# Designing a nanobody against the endoribonuclease YbeY, mutation by mutation

The target is the endoribonuclease YbeY from an unclassified member of the Elusimicrobiota; the chain used here may be only one domain of it.

Target sequence: MGEGAPLRVKFSVNVVFKADPGPAPKRKSALLARAVRKALPRARGEVNLVFVGGPEIIRLNKSFLGKSHRTDVIAFNYQACPDPASDKPHSGFLRPCGPHAASTGGRSKGWSSPFGDIFVCLPQARRQARELGHPLDRELLLLALHGALHLAGMDDDTAARRAAMHRKAEKLADGL

Starting nanobody (VHH) sequence: EVQLVESGGGLVQAGGSLRLSCVASGITLSDNFLAWYRQPPGNERDWVATILDGFTREADSVKGRFTVSRDNAKNTLYLQMNSLEPEDTATYYCWDLDNRIWGQGTLVTVSS

In silico complex, binder last:
């Protein structure tokens, strides 16, 4: 993060607010980015952590919700490739698309820089923060970590796996 | 019947430009999570670009050269491809995440 601008082999996380969460969450952009990096210690390239609101993300949540309890955060791994022959849900069954630079000597044009993106539904996060009785800042941090853990390859398609992911997200959040 | 149909591919010299179109029928593309992928000959399918609402994202290999856009009135997703290189040779596919449907693909060949 503070090690200089063009670190091509380093992992970077950009926090993008497409909806205004108020001043307190904005002031914590660096913490949010650090949380995502901590959950993805071996990732390379770039992740956007995007906070969206309004009807647009509700439609996105609807399209992703067919397979999990997540109505609030969606992670898309650009290193993974949807199987055209598969009818399985997109984010839970992706595998890496081909090689990305390591075997191509010099700078490969095929190397995908964006590792993934995490989309957080801000209105849903507000609702959940109120229901759970903790600050919005805490909820946004936990949702960002859930998204990052999905990018790291964790699934939450069973109750046991959801609980494990939640425990890991809370432990990472507490250690910040 | 629900379909995505890509068009606009063809043979082009290096440095040239093409615009790919992906027209939907039987579904509406507005506000959907849409993406372009490409499959180079003999290789796996790679992500190229994504558009969701006003948010767009491009792979580094095409950033600054390719632009994804959407025309809701025409129910069409576009990929504007400039400064084409031989490494851009691939079959290009559009993907609608909301409806979980691929198009059939359109071949782009970039000659040196």
């Amino acid at each position: 993060m503070g090690e200089g601008a063009p670190l091509r082999v380093k992992f970077s996380v950009n926090v993008v607010f497409k909806a205004d969460p108020g001043p307190a969450p904005k002031r914590k952009s660096a913490l949010l980015a650090r949380a995502v990096r901590k959950a993805l210690p071996r990732a390379r390239g770039e992740v956007n952590l995007v906070f969206v609101g309004g009807p647009e993300i509700i439609r996105l949540n609807k399209s992703f919700l067919g397979k999990s309890h997540r109505t609030d955060v969606i992670a898309f791994n650009y290193q993974a490739c949807p199987d055209p022959a598969s009818d399985k849900p997109h984010s839970g069954f992706l595998r890496p698309c081909g090689p990305h630079a390591a075997s191509t000597g010099g700078r490969s044009k095929g190397w995908s820089s964006p590792f993934g993106d995490i989309f957080v539904c801000l209105p849903q996060a507000r609702r959940q923060a109120r229901e759970l009785g903790h600050p919005l800042d805490r909820e946004l941090l936990l949702l960002a970590l859930h998204g990052a853990l999905h990018l790291a390859g964790m699934d939450d398609d069973t109750a046991a796996r959801r609980a494990a992911m939640h425990r890991k997200a809370e432990k990472l959040a507490d250690g910040l | 019947e629900v379909q995505l149909v890509e068009s606009g591919g063809g043979l082009v010299q290096a440095g040239g430009s093409l615009r790919l179109s992906c027209v939907a029928s039987g579904i509406t593309l507005s506000d959907n999570f849409l993406a372009w992928y490409r499959q180079p000959p003999g290789n796996e399918r790679d992500w190229v670009a994504t558009i969701l609402d006003g948010f767009t994202r491009e792979a580094d290999s095409v950033k600054g050269r390719f632009t994804v856009s959407r025309d809701n009135a025409k129910n069409t997703l576009y990929l504007q491809m400039n400064s084409l290189e031989p490494e851009d040779t691939a079959t290009y596919y559009c993907w609608d995440l909301d409806n979980r449907i691929w198009g059939q693909g359109t071949l782009v060949t970039v000659s040196s």

Every structure and every verdict on binding below comes from computation, not from an experiment. Residues are numbered sequentially along each chain.

## T50D

Thr50 sits in CDR2 of the nanobody. The starting design has no reliable predicted pose, so there are no trustworthy contacts to assign to it. The mutation swaps a small, neutral, polar side chain for a negatively charged one.

The T50D change is predicted to hurt binding, and the starting design remains the running best. The variant has no dependable pose either, so the contacts can't explain the result. One possibility is that a charge is poorly tolerated here.

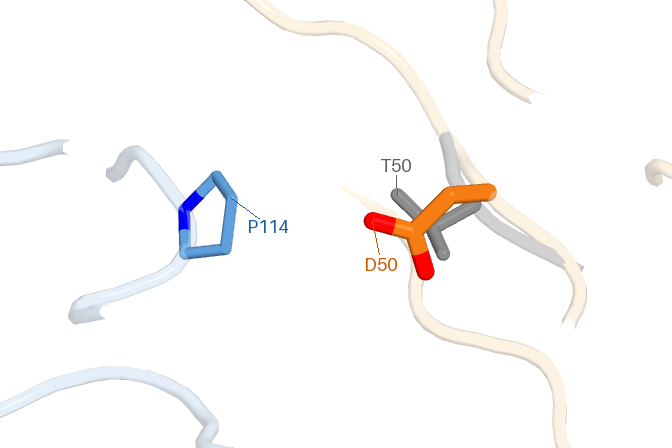
Close-up of T50D, with the old binder laid onto the new pose: old side chain gray, new one orange, target residue Pro114 blue. The close-ups each come from a single predicted structure, whose polar contacts are dashed; the text counts only contacts that most of the models share.

## L52D

Leu52 is also in CDR2, and its contacts are just as uncertain. Here a greasy side chain becomes a short, charged one.

L52D yields a binder that, compared to the running best, is predicted to grip the target less firmly. The mutation is dropped. There is still no reliable pose to read, but losing a hydrophobic side chain and gaining a charge is a plausible reason.

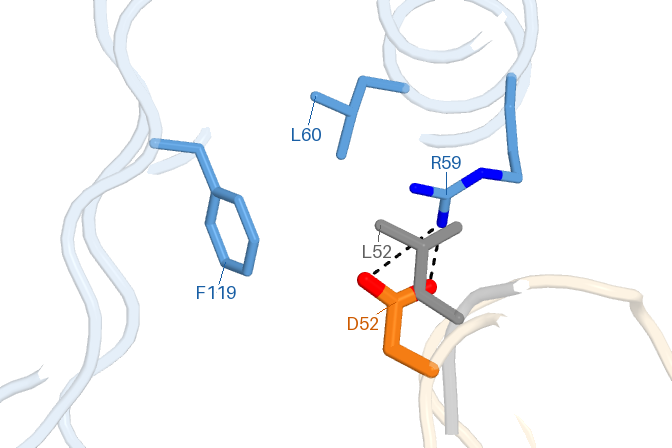
Close-up of L52D, with target residues Arg59, Leu60 and Phe119 drawn.

## R100S

Arg100 is in CDR3, again with no contacts that can be trusted. Serine is much shorter and carries no charge.

R100S is likely, relative to the running best, detrimental to binding the target, going by the predictions. The starting design stays in place. The variant's pose is no clearer, so the most one can suggest is that the arginine's length or positive charge matters.

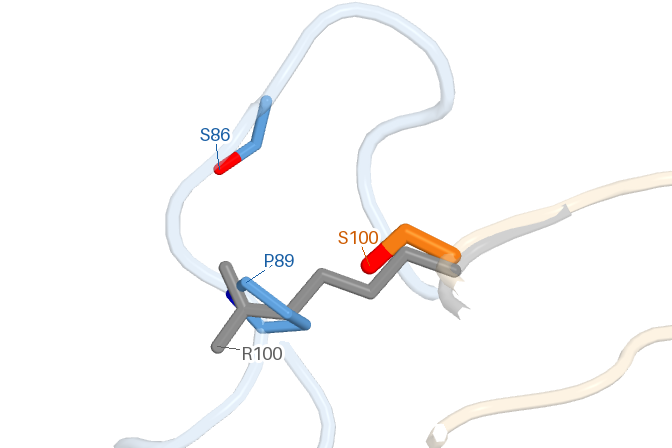
Close-up of R100S, with the old binder laid onto the new pose and target residues Ser86 and Pro89 drawn.

## D31G

Asp31 is in CDR1, and its contacts are unknown for the same reason. Glycine removes both the charge and the side chain.

Note on D31G: predicted binding goes up, and this variant becomes the running best. Gly31 now lies at the edge of the target's Arg59, with only a slight contact. That contact is too small to account for the gain. Removing an acid next to an arginine isn't an obvious improvement either, so the reason stays open.

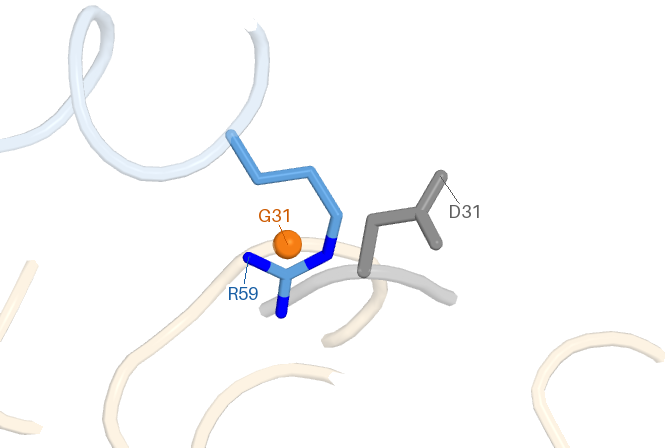
Close-up of D31G, with target residue Arg59 drawn.

## F33Y

Phe33, in CDR1, packs against the target's Phe76 in the running best. Tyrosine keeps the aromatic ring and adds a hydroxyl group.

Carrying F33Y, the binder is expected to attach to the target less firmly, so Phe33 is kept. The variant loses its reliable pose, which leaves no new contacts to compare. The added polar group may sit badly against a hydrophobic neighbor such as Phe76.

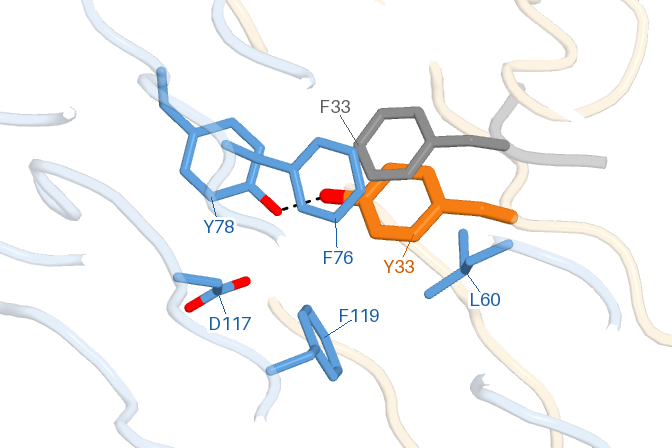
Close-up of F33Y, with target residues Leu60, Phe76, Tyr78, Asp117 and Phe119 drawn.

## E58Y

Glu58, at the CDR2 end of the interface, makes only a marginal contact with the target's Pro114. The mutation trades an acid for a large aromatic residue.

The E58Y change is predicted to be neutral for binding, and the running best is unchanged. Tyr58 still does no more than graze Pro114. The pose shifts, and the binder's Asp53 no longer packs against the target's Arg59. A residue this peripheral probably has little influence, whatever its chemistry.

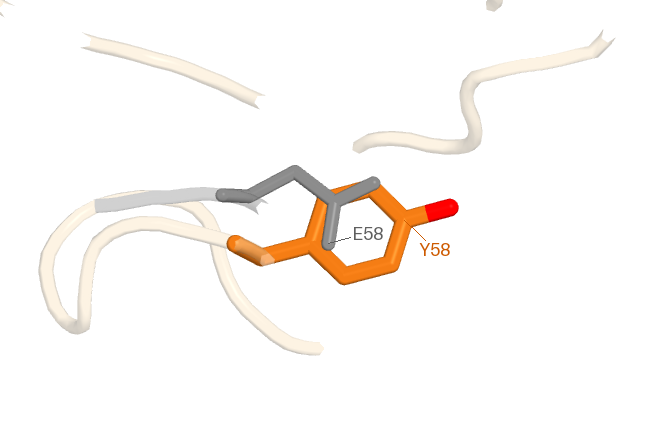
Close-up of E58Y; no target residue is close enough to be drawn.

## R100D

Back to Arg100 in CDR3, which now has a visible role: it packs against the target's Pro89. Aspartate is shorter and reverses the charge.

R100D yields a binder that, compared to the running best, is modelled as gripping the target less firmly. Arg100 stays. The reliable pose disappears, so no replacement contacts can be named. Together with R100S, this fits a position that favors a long, positively charged side chain.

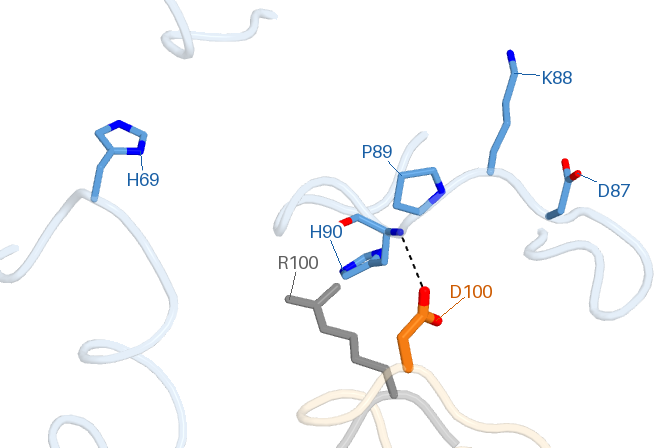
Close-up of R100D, with target residues His69, Asp87, Lys88, Pro89 and His90 drawn.

## G54D

Gly54 is in CDR2 and has no steady contact with the target. Aspartate adds a charged side chain.

G54D is likely neutral for binding the target relative to the running best, as far as the predictions can tell, and it isn't carried forward. Asp54 makes no steady contact either. The pose shifts, and the binder's Trp95 now packs against the target's Pro84, but that brings no predicted gain. The likely reason for the flat result is that position 54 doesn't take part directly.

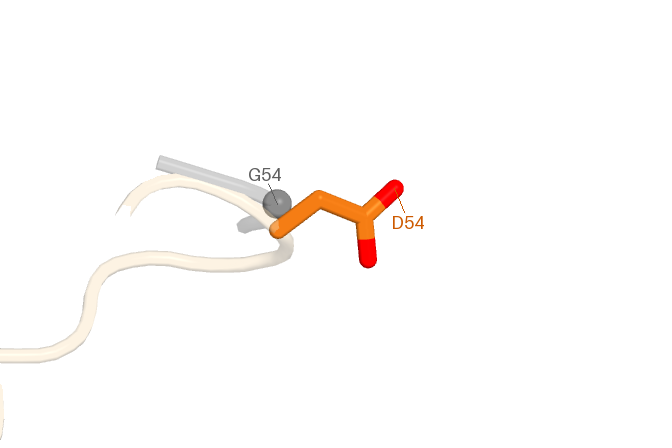
Close-up of G54D; no target residue is close enough to be drawn.

## T50D, on the D31G background

This is the first mutation again, now in a design with a readable pose. Here the binder's Thr50 packs against the target's Tyr78.

Note on T50D: predicted binding goes down, as it did in the starting design, and Thr50 is retained. The reliable pose is lost, so nothing can be said about what Asp50 touches. A charge may simply be a poor partner for the face of an aromatic residue.

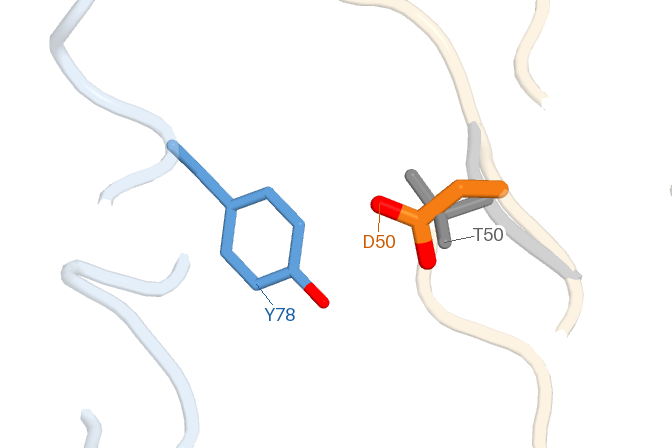
Close-up of T50D, with the variant laid onto the earlier design's pose and target residue Tyr78 drawn.

## G31L

Gly31 in CDR1 makes its slight contact with the target's Arg59. Leucine puts a mid-sized hydrophobic side chain there.

Carrying G31L, the binder is predicted to attach to the target with equal firmness, so Gly31 stays. Leu31 touches the target's Lys62 only lightly, in place of Arg59. Trp95 again gains packing on Pro84, and again the prediction doesn't improve. Leucine probably finds no hydrophobic partner here, but its size does no evident harm.

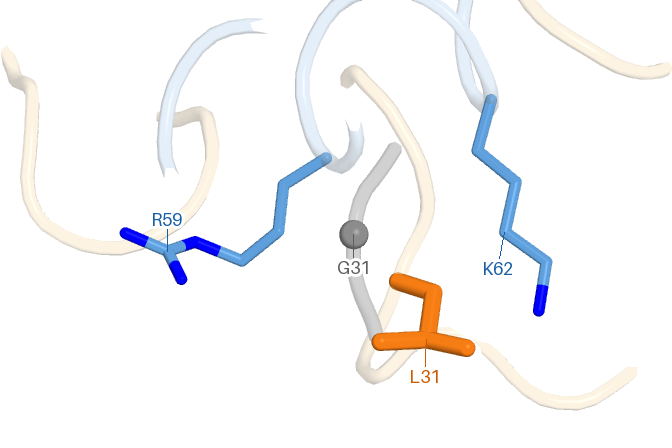
Close-up of G31L, with target residues Arg59 and Lys62 drawn.

## L97K

Leu97, in CDR3, packs against the target's Phe76. Lysine is longer and carries a positive charge at its end.

The L97K change is predicted to help binding, and it becomes part of the running best. Lys97 still packs on Phe76, perhaps through the greasy part of its chain. The pose also shifts. Trp95 now packs on Phe76 and Asp53 on the target's Ile57, while Thr50 loses Tyr78 and Asp53 loses both its packing and its salt bridge with Arg59. With gains and losses this mixed, the contacts don't clearly explain the improvement.

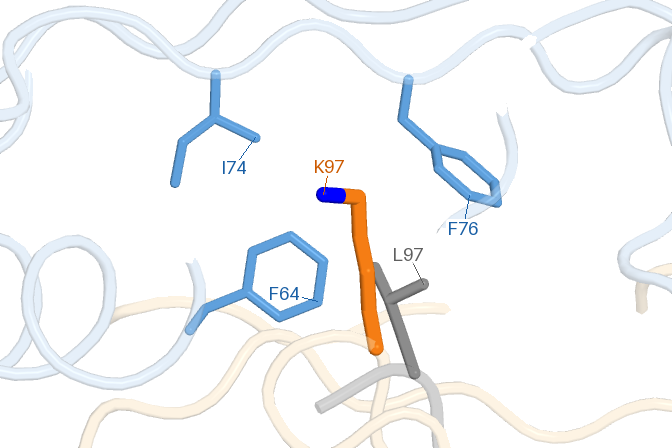
Close-up of L97K, with target residues Phe64, Ile74 and Phe76 drawn.

## G31P

In the shifted pose, Gly31 lightly touches the target's Glu56, Ile57 and Leu60. Proline replaces the most flexible residue with the most rigid one.

G31P yields a binder that, compared to the running best, is expected to grip the target less firmly, and it is set aside. The reliable pose is gone. Since leucine was tolerated at this position, proline's rigidity is a likelier culprit than its bulk.

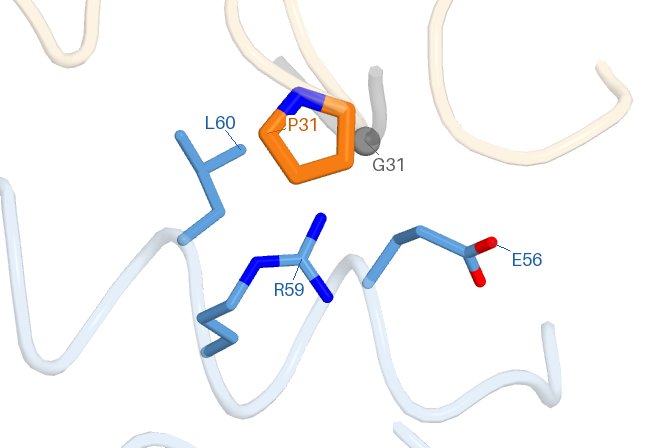
Close-up of G31P, with the variant laid onto the earlier design's pose and target residues Glu56, Arg59 and Leu60 drawn.

## D98L

Asp98, in CDR3, only skims the target's Leu60 and Phe64. The mutation replaces an acid with a hydrophobic side chain.

D98L is likely, on these predictions, beneficial for binding the target relative to the running best, and it is carried forward. Leu98 packs on Leu60, Phe64, Thr71 and Ile74, and its backbone hydrogen-bonds to the target's His69. Elsewhere, Ser30 gains packing on Glu56 and Lys97 on Ile74. The simplest reading is that a hydrophobic side chain suits this largely hydrophobic patch better than a charged one.

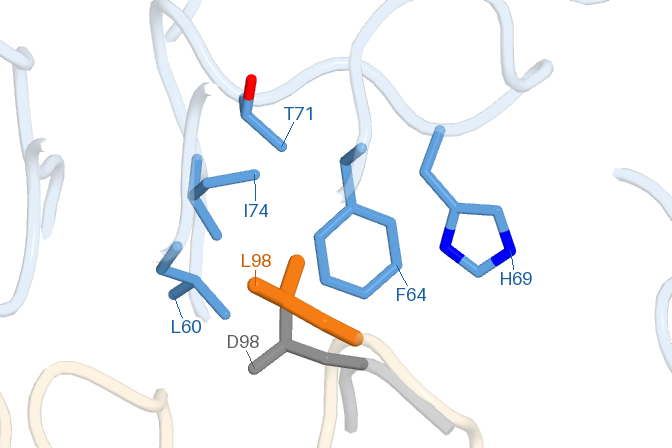
Close-up of D98L, with target residues Leu60, Phe64, His69, Thr71 and Ile74 drawn.

## G31R

Gly31 still makes its light contacts with Glu56, Ile57 and Leu60. Arginine is long and positively charged.

Note on G31R: predicted binding goes down, and by a large margin, so glycine stays. Arg31 packs on the target's Arg59, and its backbone hydrogen-bonds to Ser63. The pose shifts, and Phe33 loses its packing on the target's Phe119, as does Ser30 on Glu56. Two positive charges close together are a likely part of the problem.

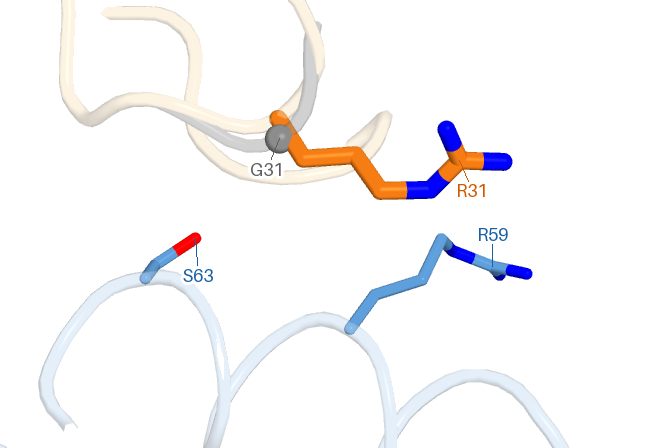
Close-up of G31R, with the old binder laid onto the new pose and target residues Arg59 and Ser63 drawn.

## F55Y

Phe55, in CDR2, packs on the target's Lys18, Asn48, Val50 and Phe119. Tyrosine adds a hydroxyl group to the same ring.

Carrying F55Y, the binder is predicted to attach to the target more firmly, and this variant is the new running best. Tyr55 hydrogen-bonds to Asn48 and Asp117 while packing on Val50, Asp117 and Phe119. The hydroxyl probably satisfies polar groups that phenylalanine could not.

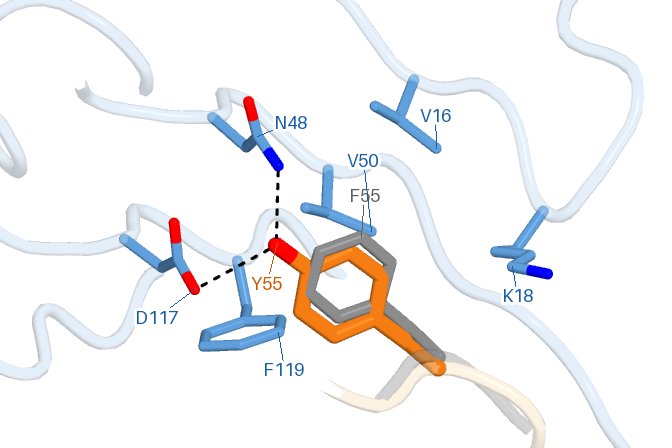
Close-up of F55Y, with target residues Val16, Lys18, Asn48, Val50, Asp117 and Phe119 drawn.

## S30V

Ser30, in CDR1, packs on the target's Glu56 and hydrogen-bonds to Arg59. Valine is similar in size but has no polar group on its side chain.

The S30V change is predicted to hurt binding, so Ser30 remains. Val30 keeps the packing on Glu56 but loses the hydrogen bond to Arg59, which is the likely cost. A new hydrogen bond from the binder's Asp60 to the target's Ser112 doesn't make up for it.

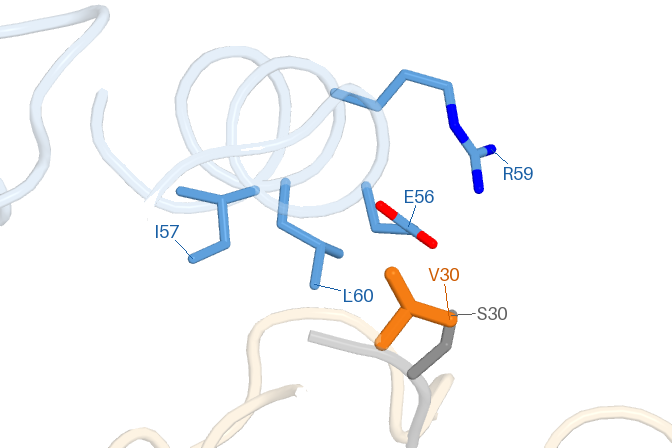
Close-up of S30V, with target residues Glu56, Ile57, Arg59 and Leu60 drawn.

## Y55I

Tyr55 now holds the hydrogen bonds to Asn48 and Asp117, along with its packing on Val50, Asp117 and Phe119. Isoleucine is hydrophobic but has neither ring nor hydroxyl.

Y55I yields a binder that, compared to the running best, is predicted to grip the target far less firmly, and Tyr55 is kept. Ile55 packs on Lys18, Val50 and Phe119, but both hydrogen bonds are gone. Ser30 also loses its packing on Glu56, and Lys97 a hydrogen bond to the backbone of Ala75. Losing the hydroxyl and the aromatic ring together probably accounts for much of the drop.

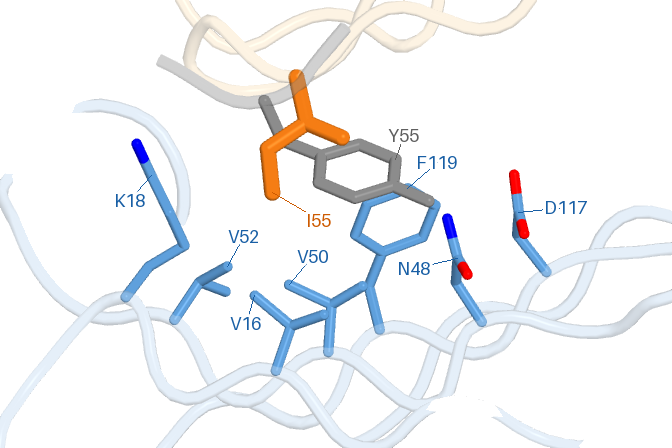
Close-up of Y55I, with target residues Val16, Lys18, Asn48, Val50, Val52, Asp117 and Phe119 drawn.

## F33L

Phe33, in CDR1, packs on the target's Ile74 and Phe119 in the running best. Leucine is smaller and not aromatic, but still hydrophobic.

F33L is likely beneficial for binding the target relative to the running best, again as a prediction, and it is carried forward. Leu33 packs on Phe76 and Phe119. Thr50 gains a hydrogen bond to Tyr78, and Arg57 packs on Asn48, while Ser30 loses its packing on Glu56 and Lys97 its packing on Ile74. A smaller hydrophobic side chain may simply fit better here.

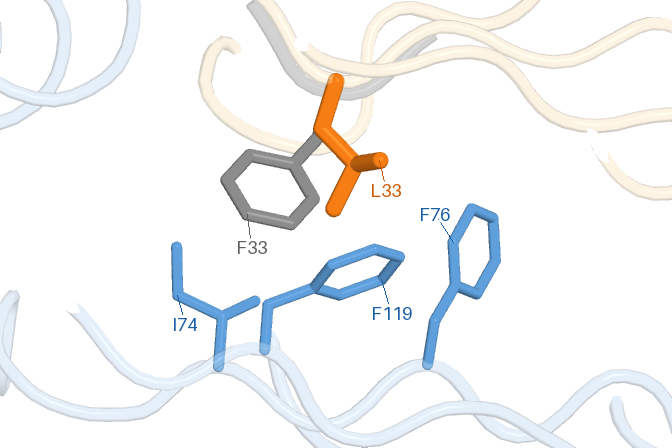
Close-up of F33L, with target residues Ile74, Phe76 and Phe119 drawn.

## The overall best design

The overall best is the F33L variant, which carries D31G, L97K, D98L, F55Y and F33L. It is predicted to bind far better than the starting design, and its modelled interface is confident.

Overall best sequence: EVQLVESGGGLVQAGGSLRLSCVASGITLSGNLLAWYRQPPGNERDWVATILDGYTREADSVKGRFTVSRDNAKNTLYLQMNSLEPEDTATYYCWDKLNRIWGQGTLVTVSS

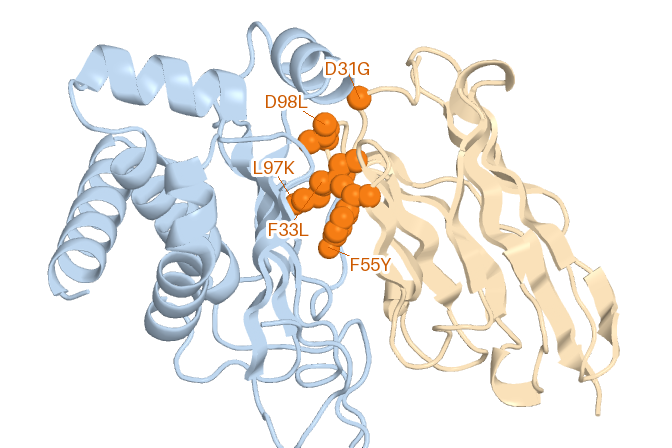
The whole final complex, target pale blue and binder pale orange, with the side chains that differ from the start as orange spheres.

## What this target wants from a binder

The predictions favor a hydrophobic center with polar and charged contacts around it. At the center is the target's Phe76, packed by the binder's Leu33, Ala35, Tyr37, Thr50, Trp95 and Lys97. Position 33 favors a purely hydrophobic side chain: leucine does better than phenylalanine, and tyrosine did worse in an earlier background. Position 98 favors leucine over aspartate, facing the target's Leu60 and Phe64. Leu52 packs on Phe119, and aspartate in its place was unfavorable.

Position 55 wants an aromatic ring with a hydroxyl group, able to pack on Val50 and Phe119 and hydrogen-bond to Asn48 and Asp117. Phenylalanine is predicted to be weaker there, and isoleucine much weaker than tyrosine.

Around the edge, small polar residues have their place. Ser30 hydrogen-bonds to Arg59, and valine can't replace that. Thr50 hydrogen-bonds to Tyr78, and aspartate at this position was unfavorable in both backgrounds.

Charge should match its surroundings. Arg100 forms a salt bridge with Asp87 in the final model, and both serine and aspartate were unfavorable there. Arg57 pairs with Glu46 and Asp117, and Asp46 with Lys109, though neither binder residue was varied. Asp53 lies close to Glu56, a like-charge contact that remains untested.

At position 31, the predictions favor glycine over aspartate, proline and especially arginine, with leucine about equal. No single property explains all of these results, but a second positive charge beside Arg59 looks worth avoiding. Lysine at 97 is favored over leucine, for reasons the contacts leave unclear. Positions 54 and 58 made little difference with the one substitution tried at each, so they look like less promising places to seek gains.